# Nanobody variants against the antirestriction protein ArdA

The starting design is a nanobody (VHH) that sits against a mostly helical surface of ArdA, an antirestriction protein from Eubacteriales, using all three CDRs and part of its framework. The structures and binding effects described here may be plausible, but all are computed and none is measured.

Target sequence, possibly a single domain of ArdA: MDAESNDYRITEMELPFAEEVDEDTTVDRLNDFYYTYESLPADLKEDYGELMCHFTSLEELHQHRHDIIHYSWCKNMADVAKHLLDNDPAFAELDERLARYFDFEAYGQYLDDNGKFIETEHGIYELP

Starting nanobody: QVQLQESGGGSVQAGGSLRLSCVASGSTFNIIAMDWYRQAPGKQRELVAGIIIGSRTYYGDFVKGRFTISRDNAKNTVYLQMDSLKPEDTAVYYCAADELVGPGYTTSYWGHGTQVTVSS

Backbone model:
């Protein structure tokens, strides 16, 4: 395992996780924050600032990095509702003429009321 | 490419212990985190434990204190020591690894899983 000398030169102001660091943060701690951040999937990195509004720390976000669902193709909760029902075998058995009149906005509101969803420029995230 | 192989699963009575192993093979130099997850039938997958480069460990809230994650870098192997096992620990346990493949780009790998069964 190689460690590059410049891992110790990352400054608080040039890093997405700058709010986690202060004047007392050690070099070892900075390296830990860096690798914790780097282990995040790319989409979570892109929306890091907005996601961190819903977690208490980079460590908490990191612990859930494989539990967050990103609906990158969804602009609103109706889109999420449609996606989920399109993949639901029970909904697939509904007569197509009745399914055409299904109220995805209402079901989307139900999902939003019973889960943790956030809207970003890059779609909707479902948080655990 | 990275390949993960779990082992050490099996059946044990409540109060017993098991040690799971996850061996990483292939291009393992850039693996920066390795985790254990578990999933019981009808339940969501959940974090059990993980270890990040620089040796920091972390645990799911419900399992901390009974399980210990460790790493043997010479063998590219991560272990999960599971003590004081309970029937509710029955699940398939999965190993996961995150590889840093480029600036800002990380990809994840998952093993096939190993069954742990704890009988009362």

Numbering runs sequentially along each chain and follows no antibody scheme. In CDR1, Ile32 lies against target Tyr35, Glu38 and Ser39. In CDR2, Ile52 and Ile53 meet target Tyr35, Arg56 pairs with target Asp32, and Tyr58 rests on target His62 and Gln63. CDR3 reaches target Glu38, Ser39 and Lys45. Binder Asp35 and Asp98 form salt bridges with target Arg65, while framework Tyr37 and Trp110 contact target His66. Each variant is made from, and compared with, the incumbent, meaning the best design so far.

1. I32L/R56Y increases predicted affinity and becomes the incumbent. Binder Leu32 keeps contact with target Glu38 and Ser39 but leaves Tyr35. Binder position 56 gives up a salt bridge to target Asp32 and a hydrogen bond to Thr36, and its new ring lies against target Glu59. The salt bridge appears dispensable, though neither replacement can be credited alone.

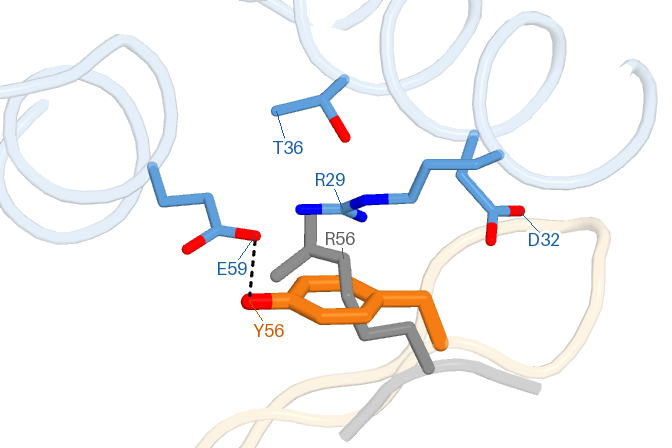
R56Y, with the old side chain in gray, the new one in orange, and target Arg29, Asp32, Thr36 and Glu59 in blue. Each close-up shows one of several predicted models, with close polar atoms joined by dashes; the description keeps to bonds found in a majority of the models.

2. Y105P is predicted to be severely damaging. Tyr105 in CDR3 only grazes target Ala42 and Lys45, yet with proline there the nanobody cannot be placed reliably. Proline restricts the backbone and removes its amide hydrogen, so a disturbed loop is a likelier cause than lost side-chain contact.

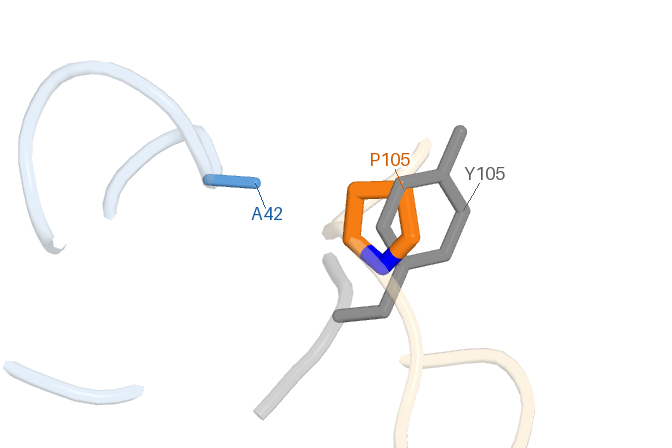
Y105P beside target Ala42.

3. A33V/I52L/G102D/T106V comes out ahead in the prediction, and all four replacements carry forward. Binder position 52 shifts from target Tyr35 and His62 to Asp32, which binder Tyr56 now also touches. Val106 stays against target Ser39 but lacks the threonine's hydrogen bonds to target Lys45 and the Glu38 backbone, while the backbone of binder Gly104 gains one to Glu38. Binder position 33 remains at the margin of contact, and 102 has no lasting partner. The gain may reflect a better fit of the loops, but it cannot be assigned to one replacement.

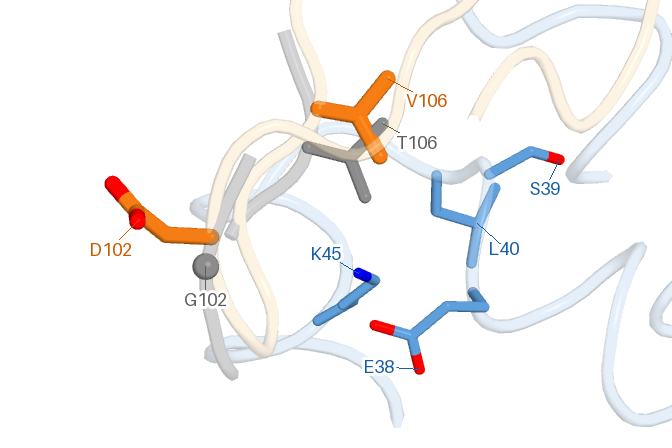
T106V and G102D with target Glu38, Ser39, Leu40 and Lys45.

4. G54K is predicted to be tolerated, with little change either way, and the incumbent stays. Gly54 in CDR2 only brushes target Asp32, whereas lysine lies against target Tyr35, a residue that binder Leu32 now reaches too. The cost of ordering a long, flexible side chain may offset the added contact.

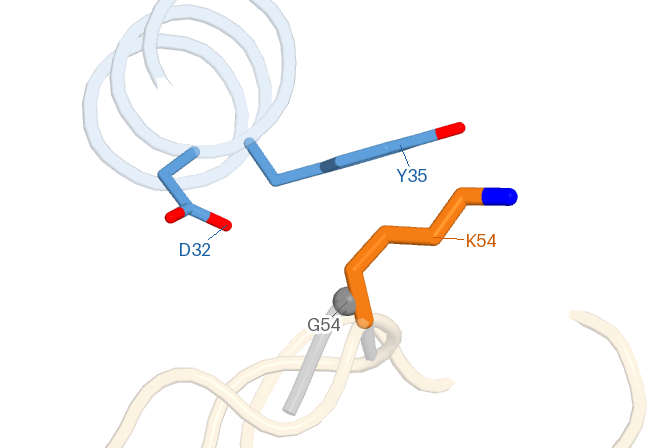
G54K near target Asp32 and Tyr35.

5. With L100F/Y105I, predicted affinity decreases sharply. Binder Leu100 rests on target Glu38 and Tyr105, in this incumbent, on target Ala42. Their replacements merely skim the target, Phe100 at Glu38 and Ile105 at Lys45. Binder Gly104 also loses its backbone hydrogen bonds to those residues, suggesting that CDR3 depends on side-chain shape as well as hydrophobicity.

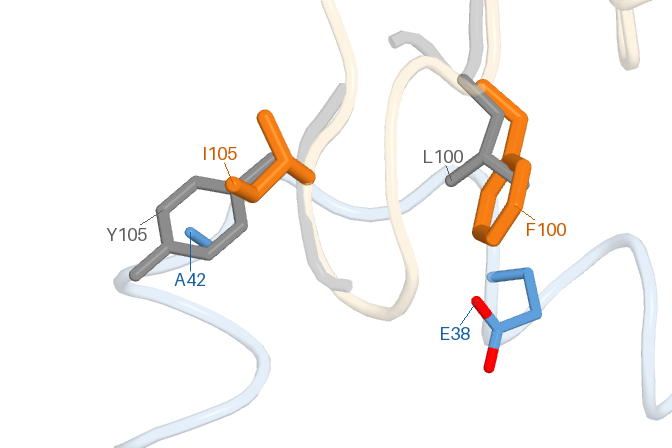
Y105I and L100F with target Glu38 and Ala42.

6. L100R/V106W comes out far behind in the prediction. Binder Leu100 and Val106 sit against target Glu38 and Ser39, and the variant yields no dependable pose for comparison. Arginine might seem a natural partner for glutamate, but its length and charge, or the bulk of tryptophan, may keep CDR3 from settling.

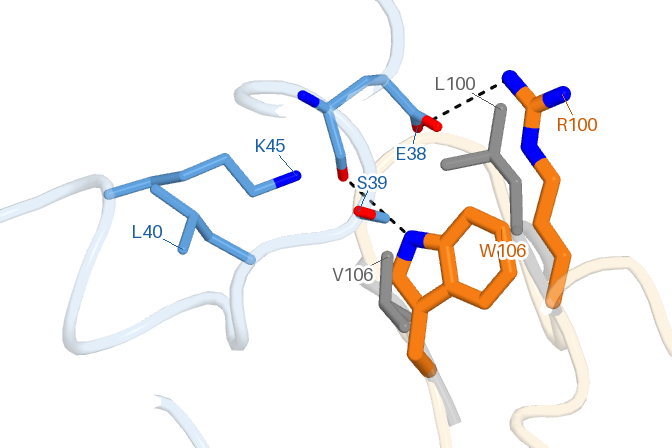
V106W and L100R alongside target Glu38, Ser39, Leu40 and Lys45.

7. G54T is predicted to be advantageous and joins the incumbent. Where glycine hardly reaches target Asp32, threonine nestles against target Asn31, Asp32 and Tyr35 and hydrogen-bonds to Asp32. Binder Leu32 also regains target Tyr35. This single replacement isolates the effect: a short, branched side chain offering both a hydroxyl and a methyl group seems to suit this partly acidic, partly aromatic patch.

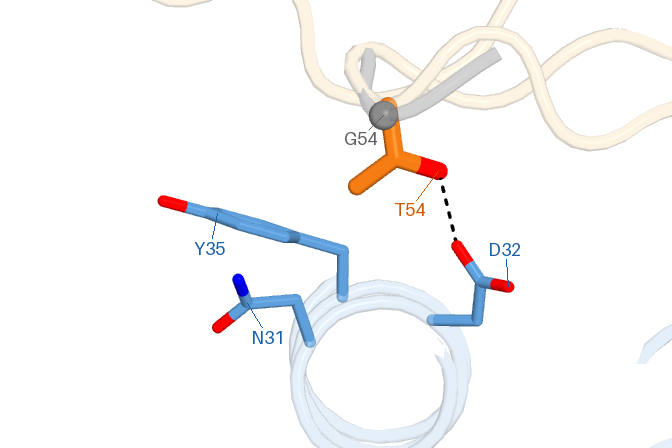
G54T with target Asn31, Asp32 and Tyr35.

8. T28I/L52I/T54G/Y56R brings a large decrease in predicted affinity. CDR2 returns to its starting sequence, with Ile52 moving from target Asp32 to Tyr35, Thr36 and His62. Arg56 restores the salt bridge to target Asp32 but forfeits the tyrosine's current contacts with target Arg29 and Glu59, including a hydrogen bond to the latter. The contacts of binder Thr54 vanish, Leu100 leaves target Glu38, and binder position 28 stays off the interface. The charge pair apparently cannot repay these losses.

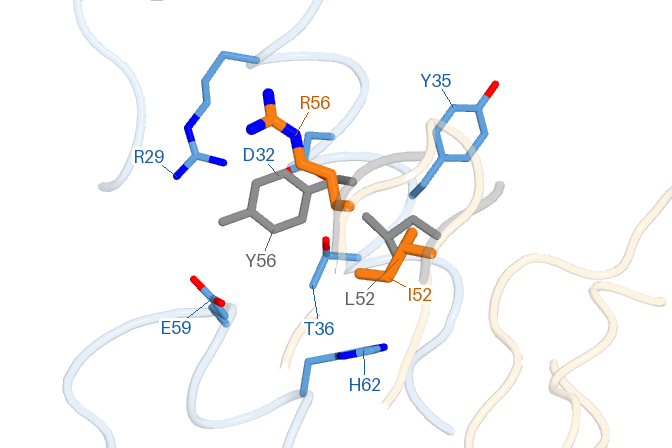
Y56R and L52I among target Arg29, Asp32, Tyr35, Thr36, Glu59 and His62.

9. For I53T/Y56W/Y58P/L100K, the predicted damage is severe, and no trustworthy pose emerges. Every replaced residue touches the target in the incumbent: Ile53 at Tyr35, Tyr56 at Arg29, Asp32 and Glu59, Tyr58 at His62 and Gln63, and Leu100 at Glu38. Lost hydrophobic surface and backbone strain from proline are both plausible causes, but they cannot be separated.

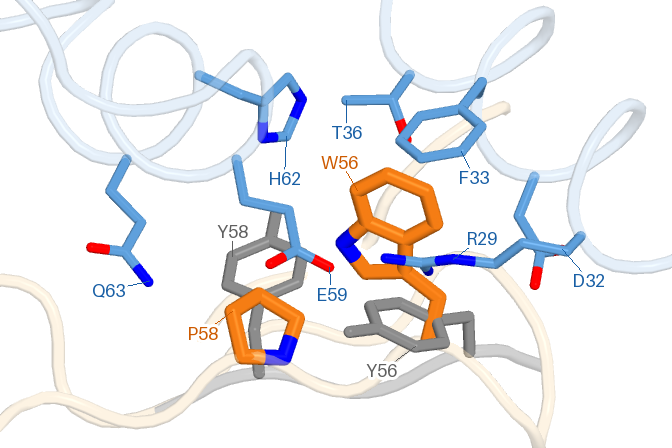
Y56W and Y58P with target Arg29, Asp32, Glu59, His62 and Gln63.

10. T54Q/Y56L falls behind the incumbent in the prediction. Binder Gln54 holds none of the threonine's contacts, and Leu56 keeps target Asp32 without reaching Arg29 or Glu59. Binder Leu52 slides from target Asp32 to Tyr35 and Thr36. Glutamine may be too long for the threonine's niche, and leucine has no hydroxyl to offer target Glu59.

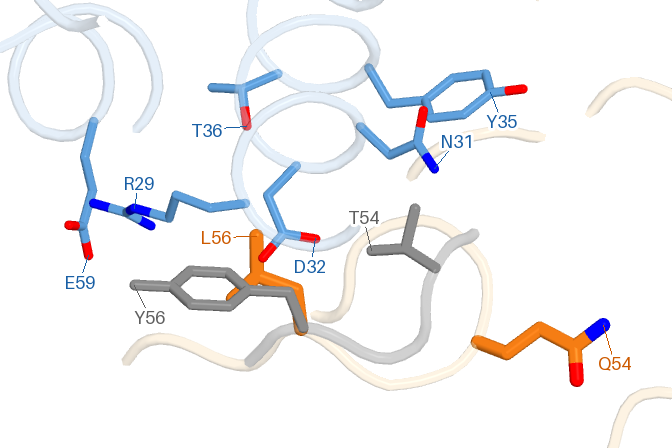
Y56L and T54Q near target Arg29, Asn31, Asp32, Tyr35 and Glu59.

11. L52Y/Y56H lowers predicted affinity greatly. Binder Tyr52 exchanges the leucine's contact with target Asp32 for packing and hydrogen bonds at Thr36 and His62. The shorter His56, however, only grazes target Asp32 and Glu59, while binder Thr54 and Leu100 let go of target Asn31 and Glu38, respectively. The new hydrogen bonds seem to be outweighed by a poorer fit elsewhere.

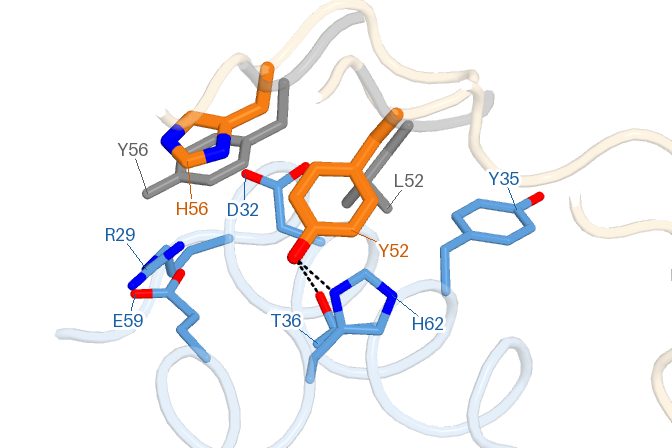
L52Y and Y56H with target Arg29, Asp32, Thr36, Glu59 and His62.

12. L32W/D35E is predicted to be damaging. Binder Trp32 keeps target Tyr35 and Glu38 but trades Ser39 for Tyr34, and binder Glu35 preserves the salt bridge to target Arg65. Elsewhere, binder Thr54 and Tyr58 lose packing against target Asp32 and His62, and framework Arg45 loses a hydrogen bond to the backbone of target His66. The larger CDR1 side chains may nudge the whole nanobody out of position.

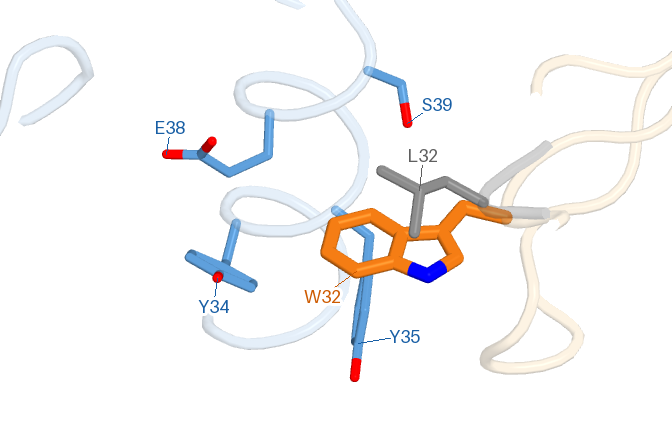
L32W beside target Tyr34, Tyr35, Glu38 and Ser39.

13. With V33D/T54S, predicted affinity decreases. Binder Val33 scarcely meets the target, whereas Asp33 hydrogen-bonds to target Ser39 and His62 and forms a salt bridge with Arg65. Binder Ser54 keeps the hydrogen bond to target Asp32 and the contact with Tyr35, but no longer fits closely against Asn31 and Asp32. The missing methyl group, or the cost of burying another carboxylate near binder Asp35 and Asp98, could explain the result.

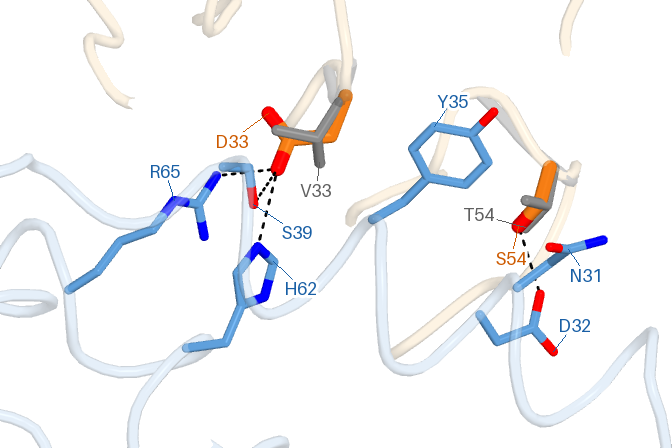
T54S and V33D with target Asn31, Asp32, Tyr35, Ser39, His62 and Arg65.

14. L52W/Y56E ends up far behind in the prediction. Binder position 52 moves from target Asp32 to His62, and Glu56 loses the tyrosine's contacts without finding others. Binder Leu32 comes away from target Glu38 and Ser39, as does Ile53 from target Tyr35. Glutamate is probably repelled by target Asp32 and Glu59, and the bulky tryptophan may displace its neighbors.

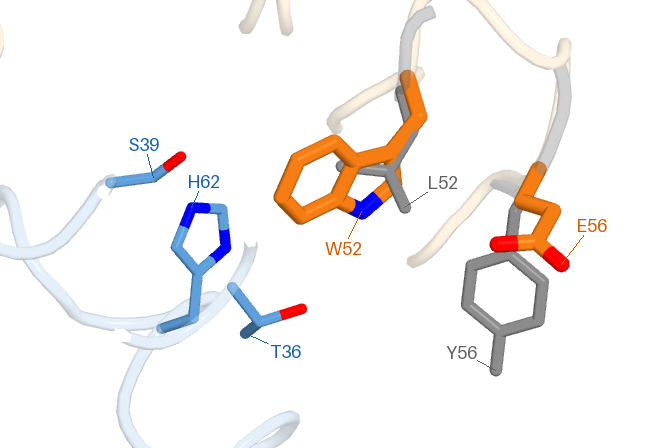
L52W and Y56E, with the old binder laid onto the new pose, near target Thr36, Ser39 and His62.

15. V33I/Y56I/Y58F/Y105P is predicted to be highly damaging, leaving the pose too uncertain to read. The variant alters the binder tyrosines that meet target Arg29, Asp32 and Glu59 (Tyr56), His62 and Gln63 (Tyr58), and Ala42 (Tyr105). Y105P alone has a similar effect in variant 2 and may be sufficient here, so little can be inferred about the other replacements.

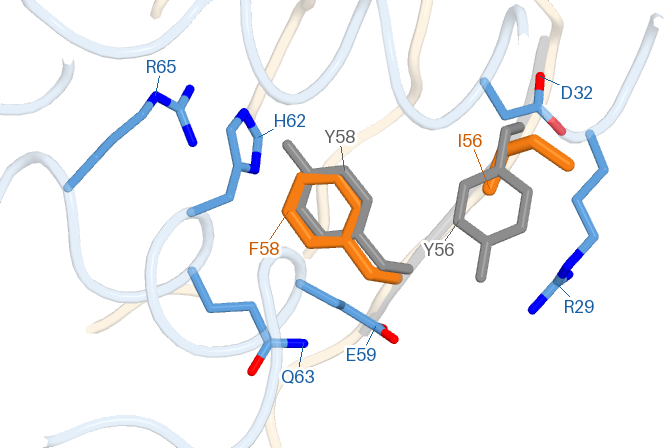
Y58F and Y56I with target Arg29, Asp32, Glu59, His62, Gln63 and Arg65.

The best design overall is variant 7, which carries I32L/A33V/I52L/G54T/R56Y/G102D/T106V. It comes out far ahead of the starting design in the prediction, and its interface is modelled with confidence.

Final nanobody: QVQLQESGGGSVQAGGSLRLSCVASGSTFNILVMDWYRQAPGKQRELVAGILITSYTYYGDFVKGRFTISRDNAKNTVYLQMDSLKPEDTAVYYCAADELVDPGYVTSYWGHGTQVTVSS

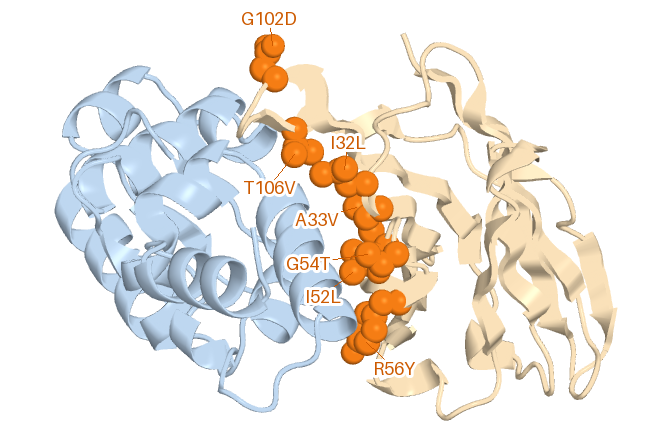
The whole final complex, with the target in pale blue, the binder in pale orange, and side chains that differ from the start as orange spheres.

Against this surface of ArdA, the predictions favor a CDR2 that combines close packing with uncharged hydrogen-bonding groups. Threonine at binder position 54, facing target Asn31, Asp32 and Tyr35, has the most direct support. Tyrosine at 56 spans target Arg29, Asp32 and Glu59, and every variant that removes it falls behind, though always with other replacements present. Medium-sized aliphatic side chains are favored at binder positions 32, 52, 53, 100 and 106, along the target stretch from Asp32 to Ser39.

The favored designs also keep binder Asp35 and Asp98 paired with target Arg65, Tyr58 against target His62 and Gln63, and framework Tyr37 and Trp110 against target His66. Their CDR3 presents the Gly104 backbone to target Lys45 and, in the final design, Glu38. The predictions argue against proline at binder position 105 and, less directly, against aromatic bulk at 32, 52, 100 or 106, positive charge at 100, and acids at 33 or 56. They tend to favor preserving the existing fit over adding a salt bridge or hydrogen bond at its expense.